User: The target is an N-acetyltransferase domain-containing protein from Bacillota.

Target sequence: MQISNKDILIRRATQHDATLLTTWWNDGKIMAHAGFPHGIHTSVEEVIQQLITDNKKRLIIEYQHQPIGEMCYFSHSSHCVEIGIKICVLNLQNHGLGKQALKLLISYLFSKGYKRIILSTDLSNKRAQHVYETLGFQIYDIQHDYWQDPQGQMHSAIFYELFPSTFISTKKL

Starting nanobody: EVQLVESGGGLVQTGDSLRLSCAASGSTSLLINPAWFRQAPGKQRELVARVASAFMDIYADFAKVRFTISRDTAKQTVYLQMSSLRPEDTAVYYCAVARLGQEYWGQGTQVTVSS

This is the structural model for those sequences.
Amino acid sequence: MQISNKDILIRRATQHDATLLTTWWNDGKIMAHAGFPHGIHTSVEEVIQQLITDNKKRLIIEYQHQPIGEMCYFSHSSHCVEIGIKICVLNLQNHGLGKQALKLLISYLFSKGYKRIILSTDLSNKRAQHVYETLGFQIYDIQHDYWQDPQGQMHSAIFYELFPSTFISTKKL
Amino acid sequence: EVQLVESGGGLVQTGDSLRLSCAASGSTSLLINPAWFRQAPGKQRELVARVASAFMDIYADFAKVRFTISRDTAKQTVYLQMSSLRPEDTAVYYCAVARLGQEYWGQGTQVTVSS
Repeated sequence: MQISNKDILIRRATQHDATLLTTWWNDGKIMAHAGFPHGIHTSVEEVIQQLITDNKKRLIIEYQHQPIGEMCYFSHSSHCVEIGIKICVLNLQNHGLGKQALKLLISYLFSKGYKRIILSTDLSNKRAQHVYETLGFQIYDIQHDYWQDPQGQMHSAIFYELFPSTFISTKKL
Repeated sequence: EVQLVESGGGLVQTGDSLRLSCAASGSTSLLINPAWFRQAPGKQRELVARVASAFMDIYADFAKVRFTISRDTAKQTVYLQMSSLRPEDTAVYYCAVARLGQEYWGQGTQVTVSS
């Protein structure tokens, strides 16, 4: 699978991406909104095993032929798919690249016949919440004190859903 | 109206492996952020593993190397693969899911690891 517009390419992650993913996942600035302000402390070997064994589709976002972040999707049924996104090159955040990548993946998934796209983010991540709402995502659940990070801190999550009829896809990228 | 049923527990020896299963029934789409917890006698319930996001599974320190959480949405089932079991892993293991501001729990399955 490979989808693109003039600026962004989205492709499957492979084992050749494992060193890069390890670097990103161990970086606390990148991982802070995911609940890991000090990174997850993983190894390249553990990342390779995760890429082999997990049953989600992990994707790399490229901009100007350089990896800048990752996405994933996981099919819950023929009608419902869960997604995630993270722009990992920090100086490229807030430049609209994440929104462009989301539009590409959302359009692809709806074209594959999915009727509902879901995602979640930390309740404290107001920037991501705003981006999802501008695309037409609507809140369907909030889970307070949903999980505990390795430092013992409790995290809350907000859950969004999107349908083909509510997707705001007509604005230019 | 969400029901969770754990299975696969039992009495095993130190060093053995077990796979726990948690079958979900009732309203669908239950496996978004499933988790496994455990509670040993006289201790508080503690997280073992959770699917925390589309990207990331979370493991307690004792589980990071030895346990793997996974989902099979076709079967509406979440698994915990446990290896290199130790006596301190003896506990009742519970699966949990969250939906619509509510957390649902199974009845638990006992795992006993003898030395």

All structures and binding outcomes here are computed predictions, not measurements.

How does the nanobody fare with p.Leu100Phe and p.Gly101Pro in CDR3, numbering each chain sequentially?

Expert: The pair is predicted to be tolerated, and the starting design remains the parent. Both original residues make backbone hydrogen bonds to target Asp141. Phe100 instead bonds to target Gln143 and rests against His144, while Pro101 finds no lasting partner, so gains and losses may cancel.

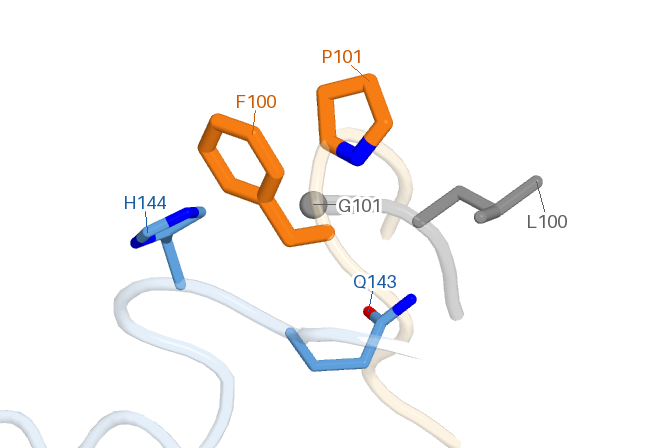
Mutations p.Leu100Phe and p.Gly101Pro, with the old binder overlaid on the new pose, old side chains gray, new ones orange, and target Gln143 and His144 blue. Throughout, dashed lines are the polar contacts of just the one model drawn; the description keeps to bonds found in a majority of the models.

User: What about p.Ala52Ile in CDR2 and p.Ala98Arg in CDR3?

Expert: This design ranks higher and becomes the parent. Ala52 only grazes target Tyr146, whereas the larger isoleucine lies against both Tyr146 and Trp147, a plausible hydrophobic gain. Arg98 trades alanine's packing against target Gln143 and Tyr146 for light contact along that stretch. Neither mutation can be credited alone.

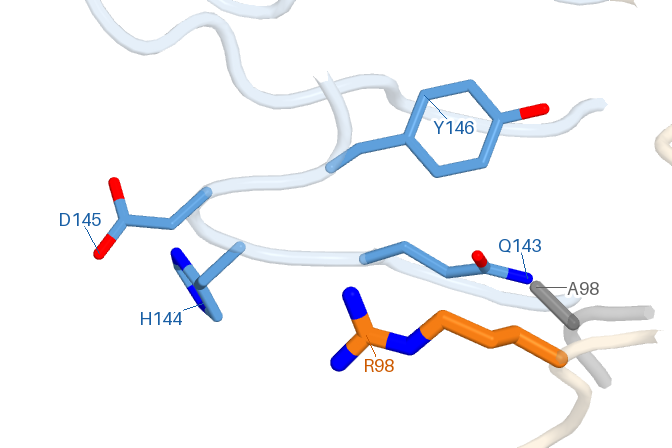
Mutation p.Ala98Arg beside target Gln143, His144, Asp145 and Tyr146.

User: What do p.Arg98Lys and p.Leu100Gln do?

Expert: They leave the ranking about level, so the parent stays. Replacing faint contacts, Lys98 hydrogen-bonds to the backbone of target Asp145, and Gln100 to target Asp141. However, CDR1 loses packing against target Ile118 and Phe159, which may offset the new bonds.

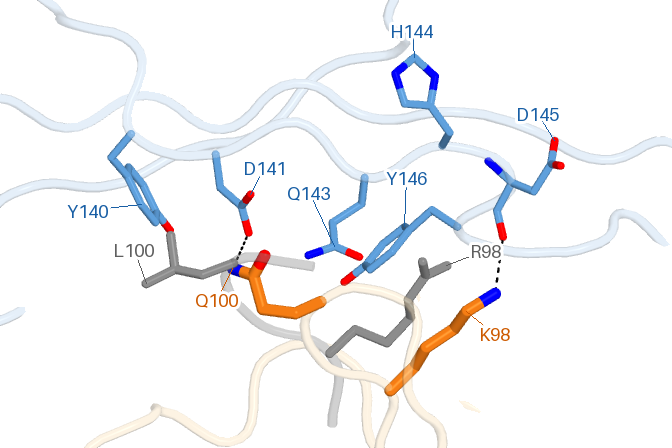
Mutations p.Arg98Lys and p.Leu100Gln near target Asp141, Gln143 and Asp145.

User: And p.Leu31Ser in CDR1 with p.Gly101His?

Expert: These are predicted to be tolerated but are not carried forward. The pose shifts, and position 31 goes from brushing target His76 to brushing Tyr146 and Phe159. His101 settles against target His144 and Asp145, where glycine only skims Asp141, but binder Ile32 leaves target His76 and Ile118.

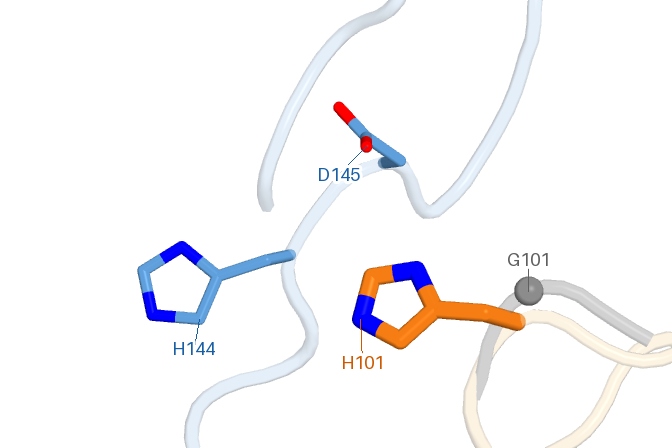
Mutation p.Gly101His by target His144 and Asp145, with the old binder overlaid on the new pose.

User: How do p.Ile52Asp and p.Asp57Val in CDR2 compare?

Expert: They are predicted to be severely damaging, and the parent is kept. In the parent, Ile52 lies against target Tyr146 and Trp147, while binder Asp57 has no consistent partner. A carboxylate beside those rings could be costly to bury, but the new pose is too uncertain to support an explanation from contacts.

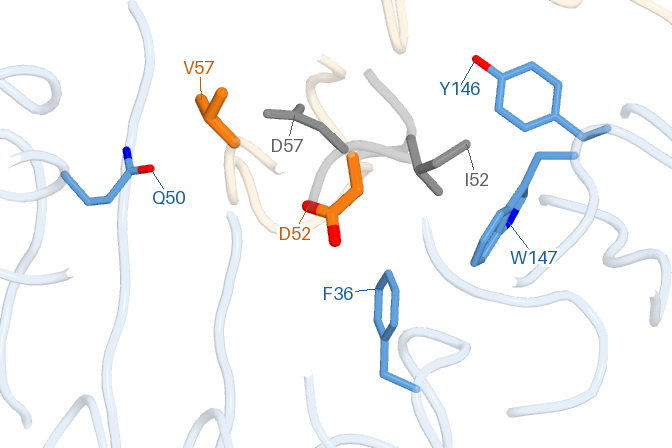
Mutations p.Ile52Asp and p.Asp57Val with target Phe36, Gln50, Tyr146 and Trp147.

User: What happens with p.Thr28Asn in CDR1 and p.Ile52Thr?

Expert: The design ranks about the same and is not adopted. Position 28 loses a glancing contact with target His76, and Thr52 only grazes target Tyr146. Binder Met56 and Ile58 gain packing against target Trp25 and Phe36, respectively, perhaps compensating for the missing isoleucine.

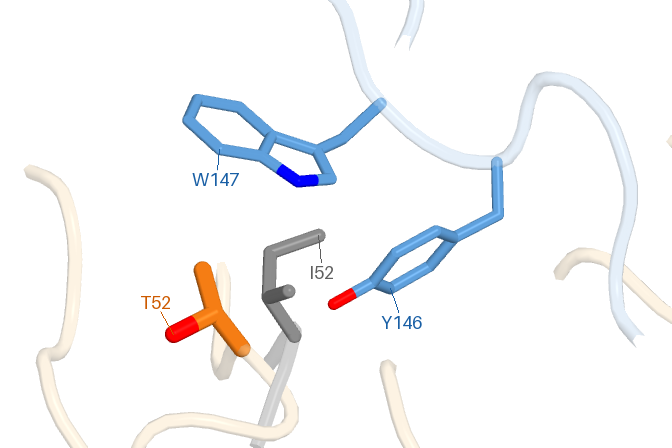
Mutation p.Ile52Thr beside target Tyr146 and Trp147.

User: What about p.Ser53Arg and p.Ala54Glu in CDR2?

Expert: Together they are predicted to destabilize the complex, so the parent stands. Ala54 makes backbone hydrogen bonds to target Lys56 and Glu82 and nestles against Glu82 and Ile83. Glu54 keeps none of this, and Arg53, like serine, makes only light contacts. Long, charged side chains may fit poorly this close to the target's strands.

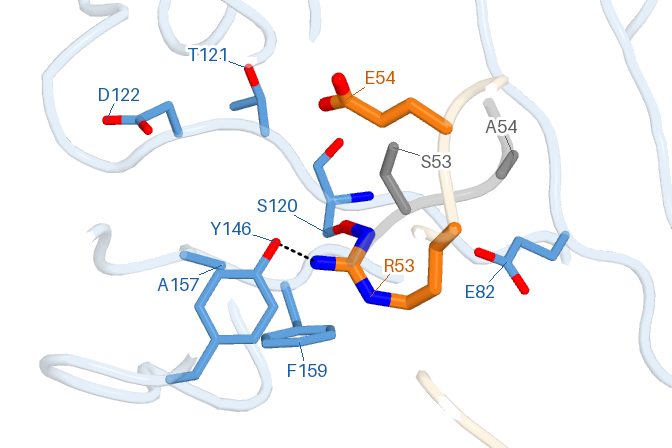
Mutations p.Ser53Arg and p.Ala54Glu near target Glu82, Ser120, Thr121 and Tyr146.

User: And p.Ala54Trp with p.Phe55Val?

Expert: This design ranks lower and is dropped. Phe55 lies across target Glu70, Met71, Cys72, Gly84, Ile85 and Lys86. In the shifted pose, Val55 meets target Ala34 and Phe36 instead, while Trp54 rests on target Gly84 without alanine's backbone bonds. Extra bulk at 54, shorter reach at 55, or both may unseat the loop.

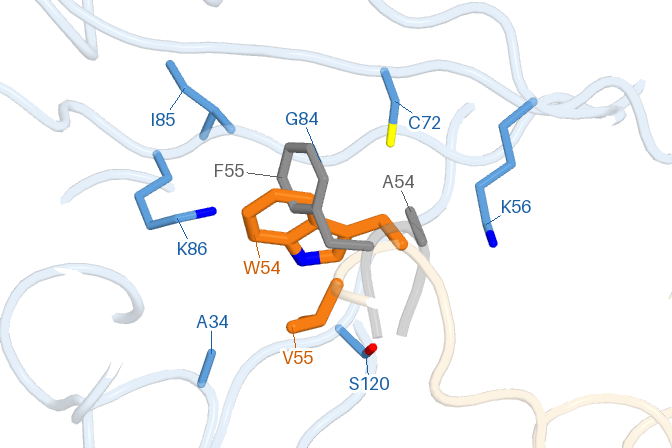
Mutations p.Ala54Trp and p.Phe55Val among target Ala34, Cys72, Gly84 and Ile85.

User: What follows from p.Ser29Gly in CDR1 and p.Leu100Phe?

Expert: The predicted effect is neutral, leaving the parent unchanged. Position 29 has no stable target contact either way, and position 100 merely swaps a faint contact with target Asp141 for one with Gln143. Neither appears to carry much of this interface.

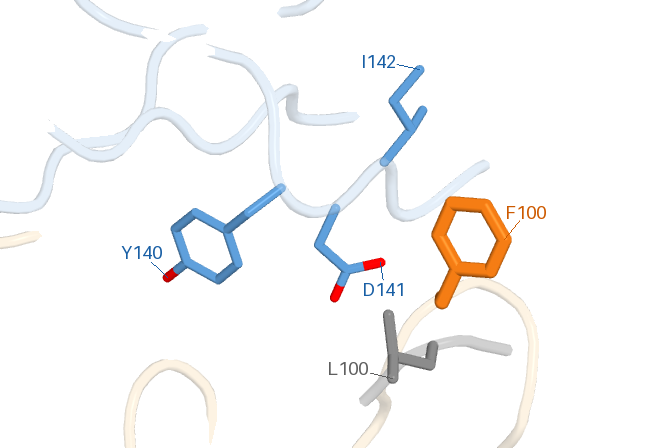
Mutation p.Leu100Phe near target Tyr140, Asp141 and Ile142.

User: How about p.Val51Met and p.Ser53Lys in CDR2?

Expert: The combination is predicted to be damaging and is not retained. The pose moves, and position 51 loses its backbone hydrogen bond to target Tyr146. Lys53, like serine, only skims target Glu82 and Ser120, forming no salt bridge. The longer side chains may displace the loop's backbone.

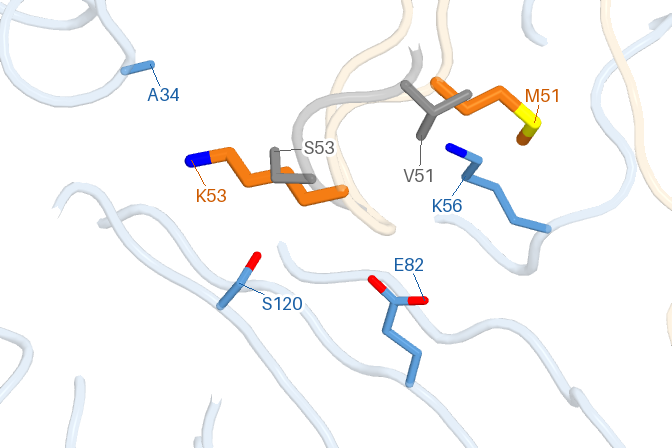
Mutations p.Val51Met and p.Ser53Lys with target Ala34, Lys56, Glu82 and Ser120.

User: What do p.Phe55Leu and p.Gly101Asn give?

Expert: They are predicted to be advantageous, and both enter the parent. Leu55 keeps phenylalanine's contacts except target Lys86, suggesting that this patch needs a sizeable hydrophobic group but no ring. Where glycine just grazes target Asp141, Asn101 lies against target His144 and hydrogen-bonds to its backbone. Either mutation could supply the gain.

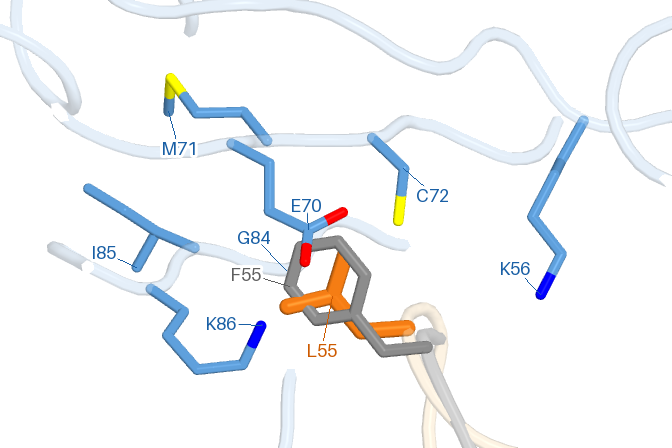
Mutation p.Phe55Leu among target Glu70, Met71, Cys72, Gly84, Ile85 and Lys86.

User: And p.Leu30Lys in CDR1 with p.Arg50Leu in CDR2?

Expert: The design ranks lower, so neither is kept. Leu30 leans on target His76, while Lys30 has no steady partner. Position 50 moves from target Tyr146 to Trp147, and binder Asn33 loses its hydrogen bond to target Gln143. Weaker CDR1 contact is one possible cause.

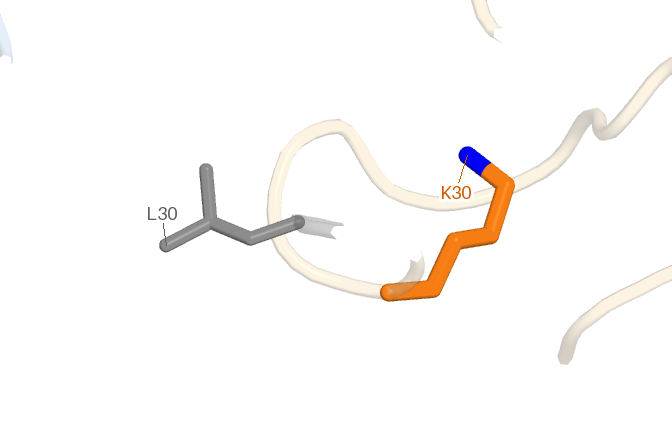
Mutation p.Leu30Lys, with the old binder overlaid on the new pose.

User: What about p.Asn33Gly in CDR1 and p.Ser53Asn?

Expert: This pair is predicted to stabilize the complex and is carried forward. Asn33 bonds to target Gln143 and lies against Tyr146 and Phe159, whereas Gly33 makes a backbone hydrogen bond to target Tyr146. Binder Ile32 and Val51 also engage that tyrosine, and binder Met56 reaches target Trp147. Removing a side chain may let the loops settle closer. Asn53 keeps serine's light contacts, though it may contribute too.

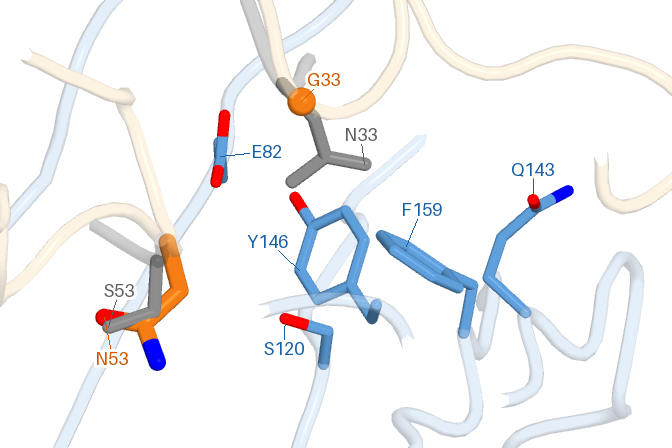
Mutations p.Asn33Gly and p.Ser53Asn with target Glu82, Ser120, Gln143, Tyr146 and Phe159.

User: How do p.Ala54Ser and p.Asn101Thr fare?

Expert: They rank far lower, and the parent stays. Ser54 keeps alanine's contacts and adds hydrogen bonds to the backbone of target Ile83 and Gly84. Thr101 loses asparagine's bonds to target Gln143 and His144, and binder Val51 loses its bond to target Tyr146. These losses may matter, but the contacts do not fully explain so large a drop.

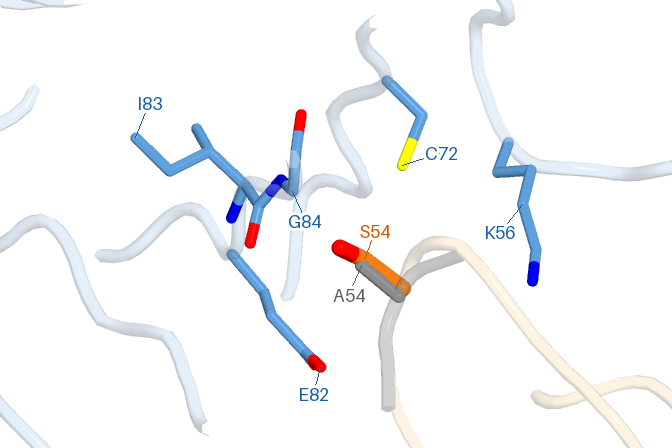
Mutation p.Ala54Ser beside target Lys56, Glu82, Ile83 and Gly84.

User: What happens with p.Leu30Asp and p.Asn101Leu?

Expert: A less stable complex is predicted, so both are discarded. Asp30 exchanges leucine's packing against target His76 and Ile118 for a salt bridge to Arg116 and contact with Tyr140. Leu101 has no amide to bond with the backbone of target His144 and makes no lasting contact. The salt bridge apparently cannot cover these losses.

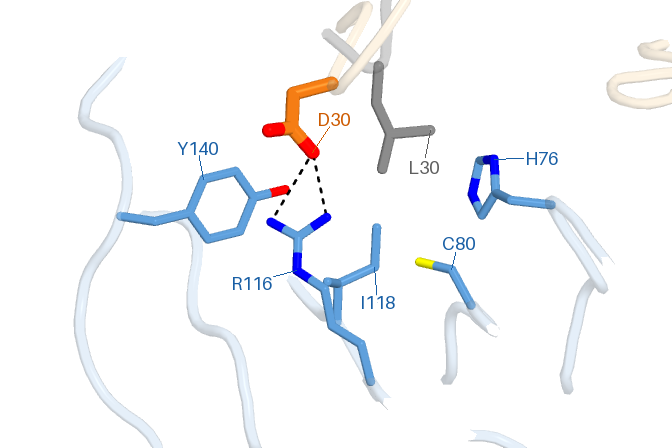
Mutation p.Leu30Asp near target His76, Arg116, Ile118 and Tyr140.

User: And p.Ala54His with p.Gln102Ser in CDR3?

Expert: These are predicted to be strongly damaging, and the parent is retained. His54 keeps the backbone bond to target Lys56 and reaches Phe74, but loses the bond to target Glu82 and the packing against Ile83. Binder Met56 also leaves target Trp147. Position 102 gives up only a faint contact with target Gln143, so crowding at 54 seems the likelier cause, though it is not isolated.

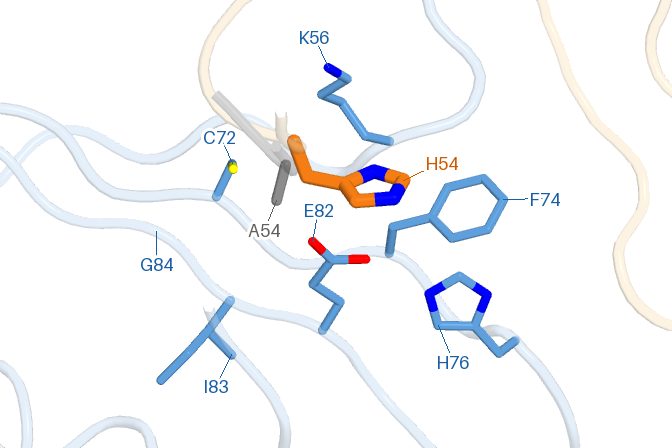
Mutation p.Ala54His among target Lys56, Phe74, Glu82 and Ile83.

User: Which design ranks highest overall?

Expert: The one carrying p.Asn33Gly, p.Ala52Ile, p.Ser53Asn, p.Phe55Leu, p.Ala98Arg and p.Gly101Asn. It ranks far higher than the start, and its interface is predicted with confidence.

Its sequence: EVQLVESGGGLVQTGDSLRLSCAASGSTSLLIGPAWFRQAPGKQRELVARVINALMDIYADFAKVRFTISRDTAKQTVYLQMSSLRPEDTAVYYCAVRRLNQEYWGQGTQVTVSS

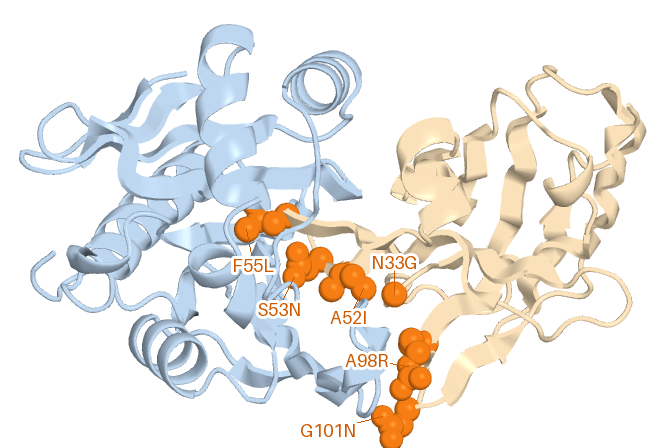
The whole final complex, with the target pale blue, the binder pale orange and side chains that differ from the start as orange spheres.

User: What does this target want from a binder?

Expert: The predictions favor backbone hydrogen bonds surrounded by hydrophobic packing. Binder Gly33, Val51 and Ile52 bond through their backbones to target Tyr146, while binder Ile52, Met56 and Ile58 gather around target Trp147. At the target strands bearing Cys72 and Glu82, they favor a small Ala54 beside a hydrophobic Leu55 on the binder, supported by a salt bridge from framework Arg71 to target Glu82.

In CDR1, they favor aliphatic side chains, with Leu30 against target His76 and Ile118, and Ile32 against target Tyr146 and Phe159. In CDR3, they favor polar Arg98 and Asn101, which hydrogen-bond along target Gln143 to Asp145. Binder position 100 appears permissive.

The predictions argue against replacing binder Ala54, placing charges at 30 or 52, putting long basic residues at 53, shortening 55 to valine, or exchanging Asn101 for threonine or leucine. Because the mutations come in pairs, each preference for a single position remains an inference.